# Tuning a nanobody against an Ohr peroxiredoxin

Our target was an Ohr-subfamily peroxiredoxin from Actinomycetes, possibly a single domain of it: MRILYSTAATARGGRDGEVVSDDGVLDLDLAIPVELGGPGGDRTNPEQLFAAGYAACFSSTVQHLAGQRGLDVTGLEVTVKVGLAHERGVSDLVVTLVVAFPSSVDAGQVAELLEAAHQMCPYSRATRGNVEVTLQVASLV

We started from this nanobody: DVQLQESGGGLVQAGGSLRLSCAASGSIDDLYSIGWWRQAPGKEREFVARIAIGSDPGLADSVKGRFTISIDSAENTLALQMNRLKPEDTAVYYCFAVDSGQYWGQGTQVTVSS

The two are predicted to dock like this:
Amino acid sequence: MRILYSTAATARGGRDGEVVSDDGVLDLDLAIPVELGGPGGDRTNPEQLFAAGYAACFSSTVQHLAGQRGLDVTGLEVTVKVGLAHERGVSDLVVTLVVAFPSSVDAGQVAELLEAAHQMCPYSRATRGNVEVTLQVASLV
Amino acid sequence: DVQLQESGGGLVQAGGSLRLSCAASGSIDDLYSIGWWRQAPGKEREFVARIAIGSDPGLADSVKGRFTISIDSAENTLALQMNRLKPEDTAVYYCFAVDSGQYWGQGTQVTVSS
Repeated sequence: MRILYSTAATARGGRDGEVVSDDGVLDLDLAIPVELGGPGGDRTNPEQLFAAGYAACFSSTVQHLAGQRGLDVTGLEVTVKVGLAHERGVSDLVVTLVVAFPSSVDAGQVAELLEAAHQMCPYSRATRGNVEVTLQVASLV
Repeated sequence: DVQLQESGGGLVQAGGSLRLSCAASGSIDDLYSIGWWRQAPGKEREFVARIAIGSDPGLADSVKGRFTISIDSAENTLALQMNRLKPEDTAVYYCFAVDSGQYWGQGTQVTVSS
């Protein structure tokens, strides 16, 4: 298998520091949210970054599969909810994918697209068998 | 549940020092984070300092250079060394921990007179 694309990001200062991609496109300040005992504020965290990456990846996977089926998913929204759980020195992620399809896509097509996307999406494949990932369907508007 | 008990508060003149301590019922080294928040009369509770997994100790900008946070693993206590105290530091100081949930101590009063 050949790698088609490679990138990198560097973090400094841990969860109260910064993260920068090697091309500078991501250049973000980090802070521990108040729920985790930190200062919070207008800064990101590893959980938001994971949620953003997964949402972008999953939405593109759904669009690709819909296109193959001749389905128009204009207005599709993918929200990835990420929870951080902690117990006895161990932290784990819990993930929920909330996907809203336009009304033009019927329920049978929604179910089939979601199943196929969850099998194909690299984030879904990377988390399978390790992270609890739940799928939910939501209505737009 | 994590039980937290603060001590070391009191009255001090501006420019002085105090050391707060927080005793925890479980091992501090197993917590996700432990730290200090404070609440002045009529104000919302605000972040002061914390120690968390995967980060260096963090302090609010208003206290950097004056306060130091540390853990004594042998005594299983969290400490906040407060130097060059200002009247603006007057507040109730709370120990706060994150584990399977969020846990607060009862608070200790710090009063800095001018």

The site combined strand residues of the target (Leu84, His86, Ser91) with loops carrying Arg15, Asp16, Ile32, Val34 through Pro39, Arg88 and Gly89. Numbering runs sequentially along each chain, without an antibody scheme.

Every structure and binding effect here was computed, not measured. Each mutant was built on the best design so far, which I'll call the parent sequence, and compared with it.

## 1. Tyr32Glu and Gly58Tyr

We began with Tyr32Glu in CDR1 and Gly58Tyr in CDR2. The starting nanobody had no reliable docked position, so neither old residue had contacts we could assign.

Against the parent sequence, this pair likely lost on binding. The mutant had no reliable position either, leaving the loss unexplained, and we kept the parent.

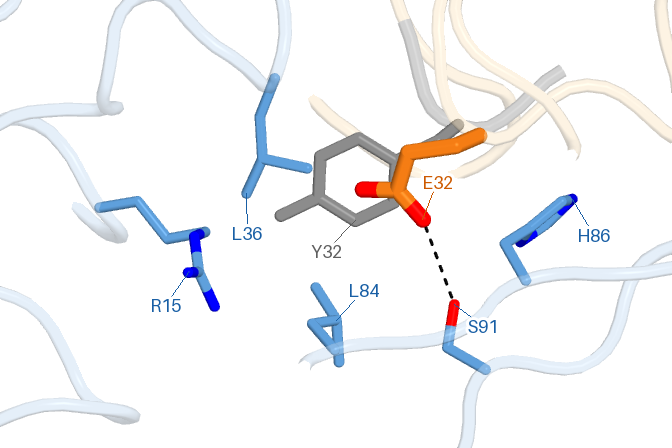
Tyr32Glu near target Arg15, Leu36, Leu84 and His86, with the old side chain gray, the new one orange and target residues blue. Here and below, any dashes link polar atoms that lie close in one sampled model; the description keeps to bonds found in a majority of the models.

## 2. Ser55His and Gly58Leu

Next came Ser55His and Gly58Leu, both in CDR2, where the old residues again had no known partners.

With these swaps, predicted binding came out weaker than for the parent sequence. The placement remained uncertain, so we could not tell which swap mattered, and neither was retained.

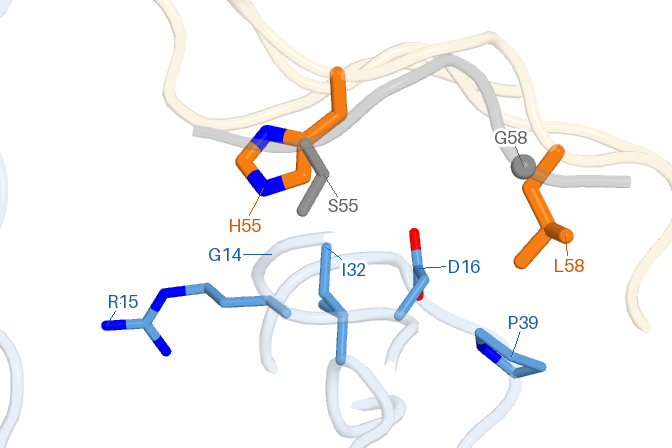
Ser55His and Gly58Leu near target Arg15, Asp16, Ile32 and Pro39.

## 3. Asp30Tyr and Arg50Met

Asp30Tyr in CDR1 and Arg50Met in CDR2 removed two charges from the still unplaced nanobody.

The resulting complex was predicted to be far tighter, and this mutant became the parent sequence. We now had a defined pose. Tyr30 lay against target Arg88 and used its backbone to hydrogen-bond with His86 and the Gly89 backbone. Met50 rested on target Ile32, Gly37 and Gly38. That uncharged patch plausibly suited methionine better than arginine, which is costly to bury, though the two swaps shared the credit.

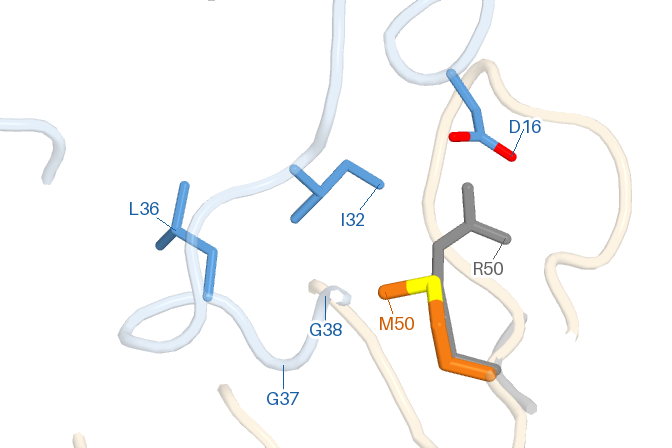
Arg50Met near target Ile32, Leu36, Gly37 and Gly38.

## 4. Met50Ser and Asp99Gln

Met50Ser replaced the residue covering target Ile32, Gly37 and Gly38. In CDR3, Asp99Gln replaced one that only grazed target His86, Glu87 and Arg88.

With both in place, the modelled binder appeared to fall far short of the parent sequence, which we kept. Ser50 hydrogen-bonded to the target's Gly37 backbone but gave up the packing, and Gln99 brushed only His86. One hydrogen bond may have been poor payment for lost nonpolar contact, although the missing charge at 99 could also have mattered.

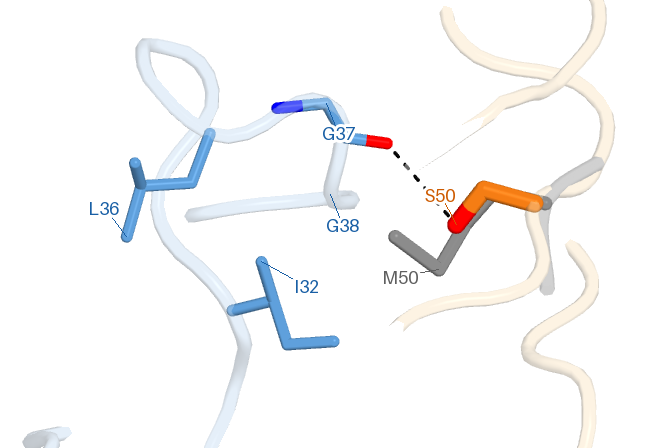
Met50Ser near target Ile32, Gly37 and Gly38.

## 5. Tyr30Asn and Met50Val

Here we had Tyr30Asn and Met50Val. Tyr30 had engaged target His86, Arg88 and Gly89, while Met50 had covered Ile32 and the two glycines.

Against the parent sequence, the pair likely tied on binding, so the parent stayed. Asn30 preserved the tyrosine's contacts, which makes sense for hydrogen bonds made by the backbone. Val50 packed only on target Gly37. Unless the swaps offset each other, position 30 needed no ring, and a smaller nonpolar residue could serve at 50.

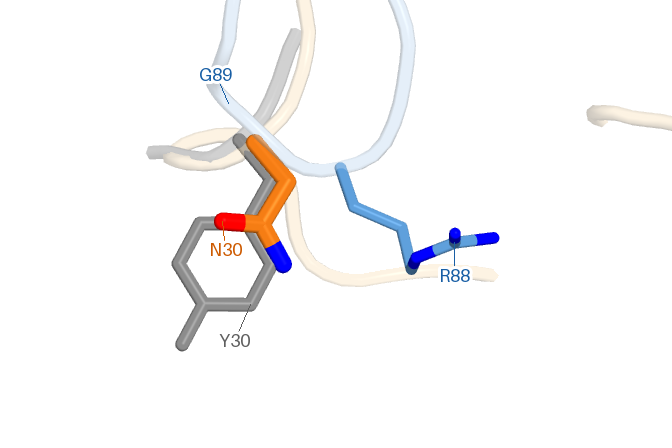
Tyr30Asn near target Arg88 and Gly89.

## 6. Leu31Lys and Asp99His

Leu31Lys in CDR1 came with Asp99His. Both old residues skimmed target His86, and Asp99 also skimmed Glu87 and Arg88.

Computed binding came out far weaker than for the parent sequence, and we dropped both swaps. The mutant no longer had a dependable pose. Adding a positive charge and removing a negative one near target Arg88 may have been unfavorable, but we had no contacts to confirm that.

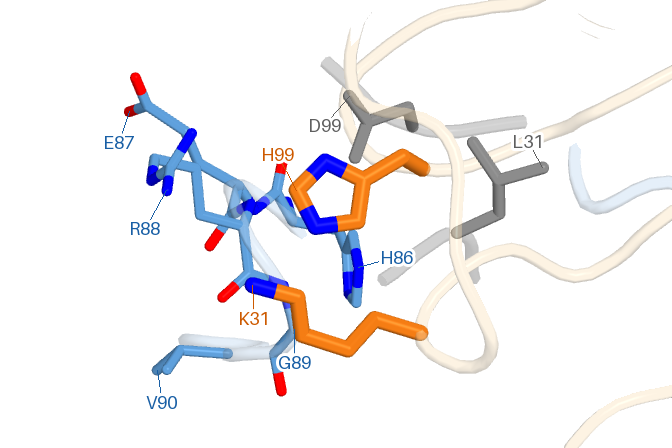
Leu31Lys and Asp99His, laid onto the parent's pose, near target His86, Glu87 and Arg88.

## 7. Tyr32Met

Tyr32Met was a single swap. The tyrosine had packed against target Leu36, Leu84 and His86, hydrogen-bonded to Arg15, and bonded to His86 through its own backbone.

The complex bearing Met32 was likely looser than with the parent sequence, so tyrosine stayed. Methionine kept Leu36 and both interactions with His86, but lost Leu84 and Arg15. This spot seemed to want a broad ring with a polar tip.

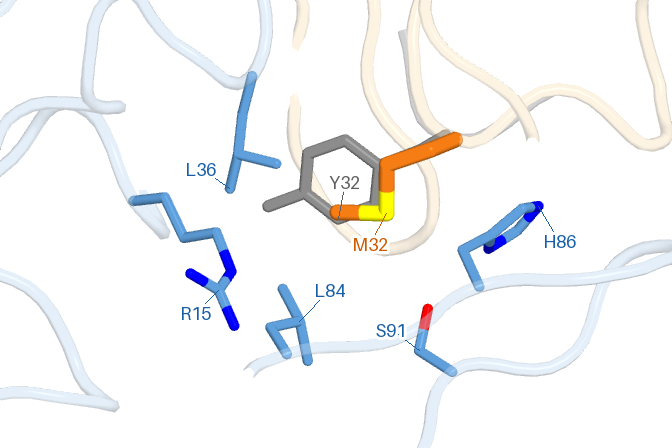
Tyr32Met near target Arg15, Leu36, Leu84 and His86.

## 8. Gly58Leu

Now consider Gly58Leu alone. The glycine had made only glancing contact with target Asp16.

With leucine in place, the binder was predicted to outbind the parent sequence, and we carried it forward. Leu58 packed on target Asp16 and Pro39, probably filling space that glycine left empty. This same swap had been part of losing mutant 2, but with Ser55His alongside and on a parent with no settled pose. A swap's value can depend on its company.

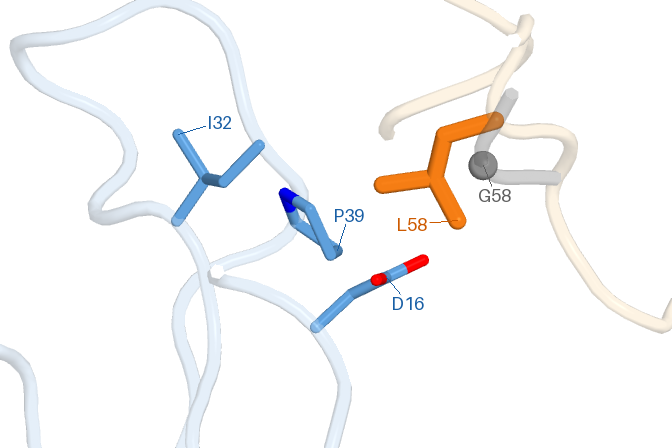
Gly58Leu near target Asp16, Ile32 and Pro39.

## 9. Leu31Phe and Phe96Tyr

Leu31Phe changed a residue that just reached target His86. Phe96Tyr, in CDR3, added a hydroxyl to a ring resting on target Gly37.

Against the parent sequence, the pair likely won on binding, and it became our new parent. Tyr96 kept the Gly37 packing and gained a hydrogen bond to the target's Val34 backbone. Phe31 remained at the margin of His86. The new bond offered the visible explanation, but we could not separate the two swaps.

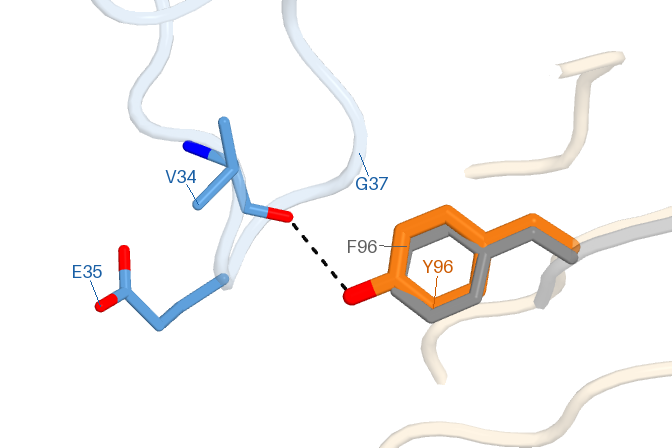
Phe96Tyr near target Val34, Glu35 and Gly37.

## 10. Phe31Leu and Ser33Asp

Phe31Leu restored the original residue beside target His86. Ser33Asp, also in CDR1, replaced a serine hydrogen-bonded to the target's Leu36 backbone.

With this pair, predicted binding came out far weaker than for the parent sequence, which stood. Asp33 lost the bond and merely grazed target Leu36 and Gly37, while Leu31 still brushed His86. The binder's Tyr96 also moved its hydrogen bond from the Val34 backbone to that of Gly37. Earlier parents had accommodated Leu31, so I suspect the aspartate, which normally cannot donate a hydrogen bond as serine does.

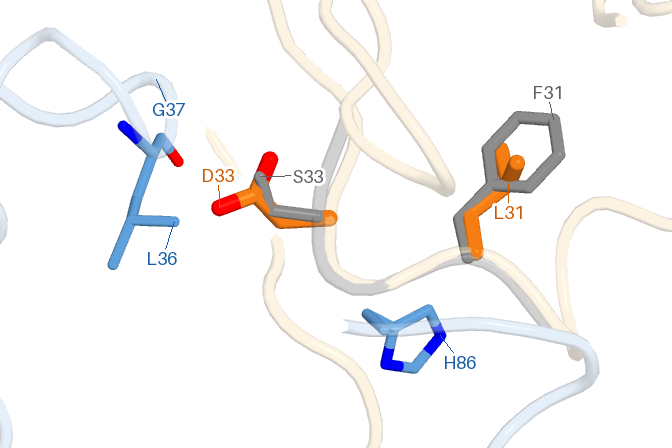
Ser33Asp and Phe31Leu near target Leu36, Gly37 and His86.

## 11. Tyr96Met and Asp99Tyr

Tyr96Met and Asp99Tyr both altered CDR3. Tyr96 had held the target's Val34 backbone and Gly37, while Asp99 lightly touched His86 and Arg88.

The modelled complex was likely looser than with the parent sequence, and we discarded both swaps. Met96 kept Gly37 but lost the hydrogen bond, and Tyr99 packed on target His86 and Glu87. Elsewhere, the binder's Gln102 shifted its bond from the Glu35 backbone to that of Val34. Its Tyr30 lost packing on Gly89, and its Tyr32 lost the backbone bond to His86. The added packing apparently did not repay those disruptions.

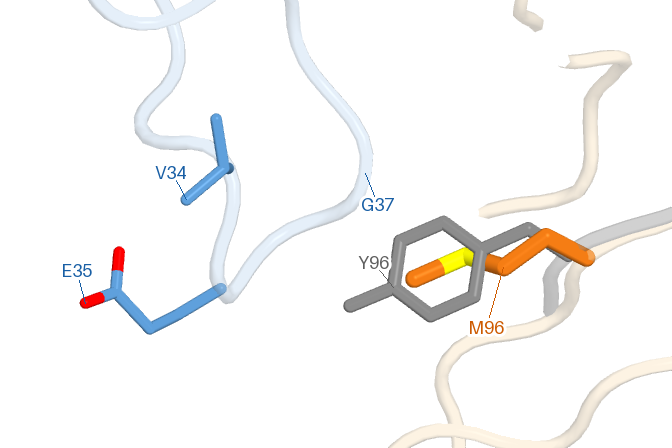
Tyr96Met near target Val34, Glu35 and Gly37.

## 12. Ser33Glu and Ser100Gly

Ser33Glu replaced the serine bonded to the target's Leu36 backbone. Ser100Gly, in CDR3, removed a side chain at the fringe of target His86.

With both in place, the binder was predicted to badly underperform the parent sequence, so neither was kept. No trustworthy pose remained. As in mutant 10, an acid at 33 may have clashed with the target's backbone carbonyls, though glycine could also have loosened CDR3.

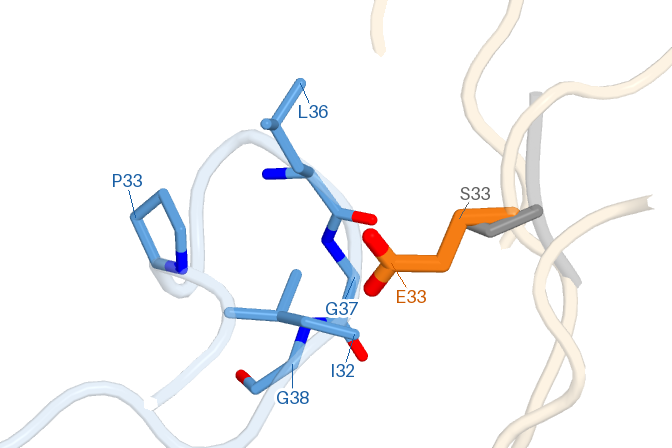
Ser33Glu, laid onto the parent's pose, near target Ile32, Leu36 and Gly37.

## 13. Phe31Asn and Leu58Gln

Phe31Asn and Leu58Gln made two nonpolar positions polar. Phe31 had skimmed target His86, and Leu58 had lain on Asp16 and Pro39.

Against the parent sequence, this mutant likely lost heavily on binding, and we set it aside. Gln58 retained Asp16 but let go of Pro39, whose nonpolar ring probably suited leucine better. Asn31 still skimmed His86, so any cost there did not show in the contacts.

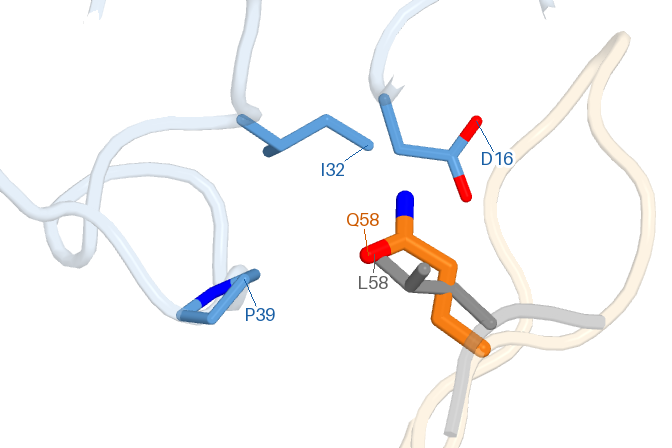
Leu58Gln near target Asp16, Ile32 and Pro39.

## 14. Tyr32Phe and Leu58Tyr

Tyr32Phe removed the hydroxyl bonded to target Arg15, from a ring packed on Leu36, Leu84 and His86. Leu58Tyr enlarged the residue on target Asp16 and Pro39.

Computed binding came out weaker than for the parent sequence, which we retained. Phe32 kept everything except the Arg15 bond, and Tyr58 had the same partners as leucine. The missing bond was a plausible cause, echoing Tyr32Met, although Tyr58 may also have fitted less well.

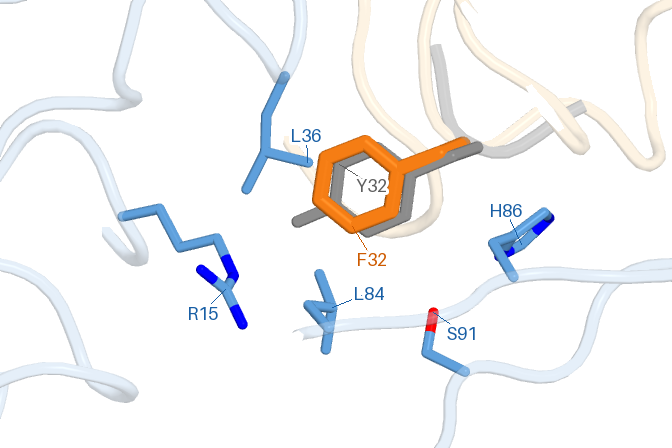
Tyr32Phe near target Arg15, Leu36, Leu84 and His86.

## 15. Asp99His

Asp99His now appeared by itself. The aspartate had only faint contact with target His86 and Arg88.

The complex bearing His99 was predicted to be looser than with the parent sequence, so aspartate stayed. Histidine had the same faint contacts, but the binder's Tyr30 lost its packing on target Gly89, and its Tyr32 lost the backbone bond to His86. Tyr99 had accompanied those same losses. A small acid here may have helped seat CDR1, perhaps aided by attraction to Arg88.

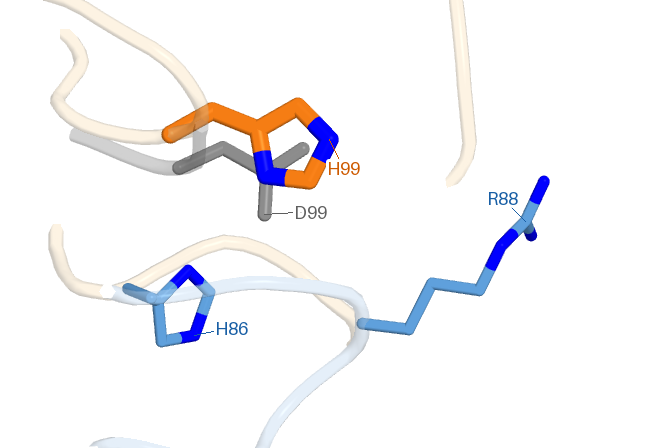
Asp99His near target His86 and Arg88.

## 16. Phe31Tyr and Ser55Pro

Phe31Tyr and Ser55Pro changed two peripheral residues, which had grazed target His86 and Arg15, respectively.

With these in place, the modelled binder appeared to underperform the parent sequence, and we kept neither. Tyr31 still grazed His86, while Pro55 had no consistent partner. Proline may have constrained CDR2, but such small contact changes did not explain the loss.

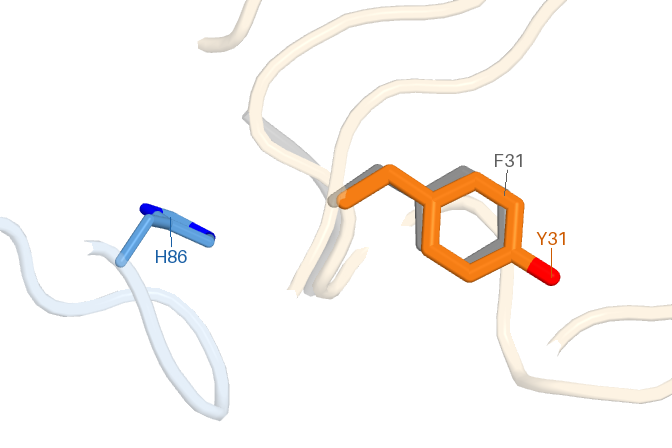
Phe31Tyr near target His86.

## What this target wants

The best design was mutant 9, carrying Asp30Tyr, Leu31Phe, Arg50Met, Gly58Leu and Phe96Tyr: DVQLQESGGGLVQAGGSLRLSCAASGSIDYFYSIGWWRQAPGKEREFVAMIAIGSDPLLADSVKGRFTISIDSAENTLALQMNRLKPEDTAVYYCYAVDSGQYWGQGTQVTVSS

It was predicted to bind far better than the start, with moderate confidence in the modelled interface.

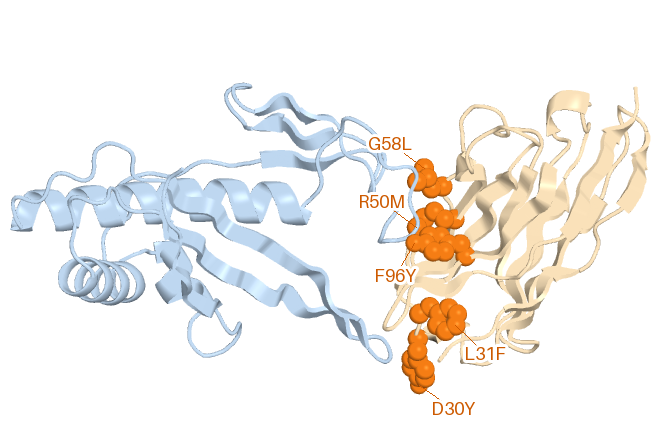
The final complex, with the target pale blue, the binder pale orange and side chains changed from the start as orange spheres.

The predictions favored nonpolar cover over the target's Ile32-to-Pro39 loop. That meant methionine, or perhaps valine, at binder position 50, and leucine at 58. The binder's Trp37 on target Val34, Phe47 on Gly38 and Pro39, and Val98 on Leu36 completed that cover, though none was varied. Around it, the binder's Ser33, Tyr96 and Gln102 hydrogen-bonded to the target's backbone at Leu36, Val34 and Glu35, respectively.

In CDR1, the predictions favored tyrosine at 32, with its ring on target Leu36, Leu84 and His86 and its hydroxyl on Arg15. Position 30 bonded to His86 and Gly89 through its backbone, and seemed to accept asparagine as well as tyrosine. Phe31 and Asp99 looked worth keeping despite their light contacts.

The predictions argued against replacing Tyr32 or Asp99. With less certainty, because the swaps came in pairs, they also disfavored acids at 33, polar or charged residues at 31, 50 and 58, and histidine or proline at 55.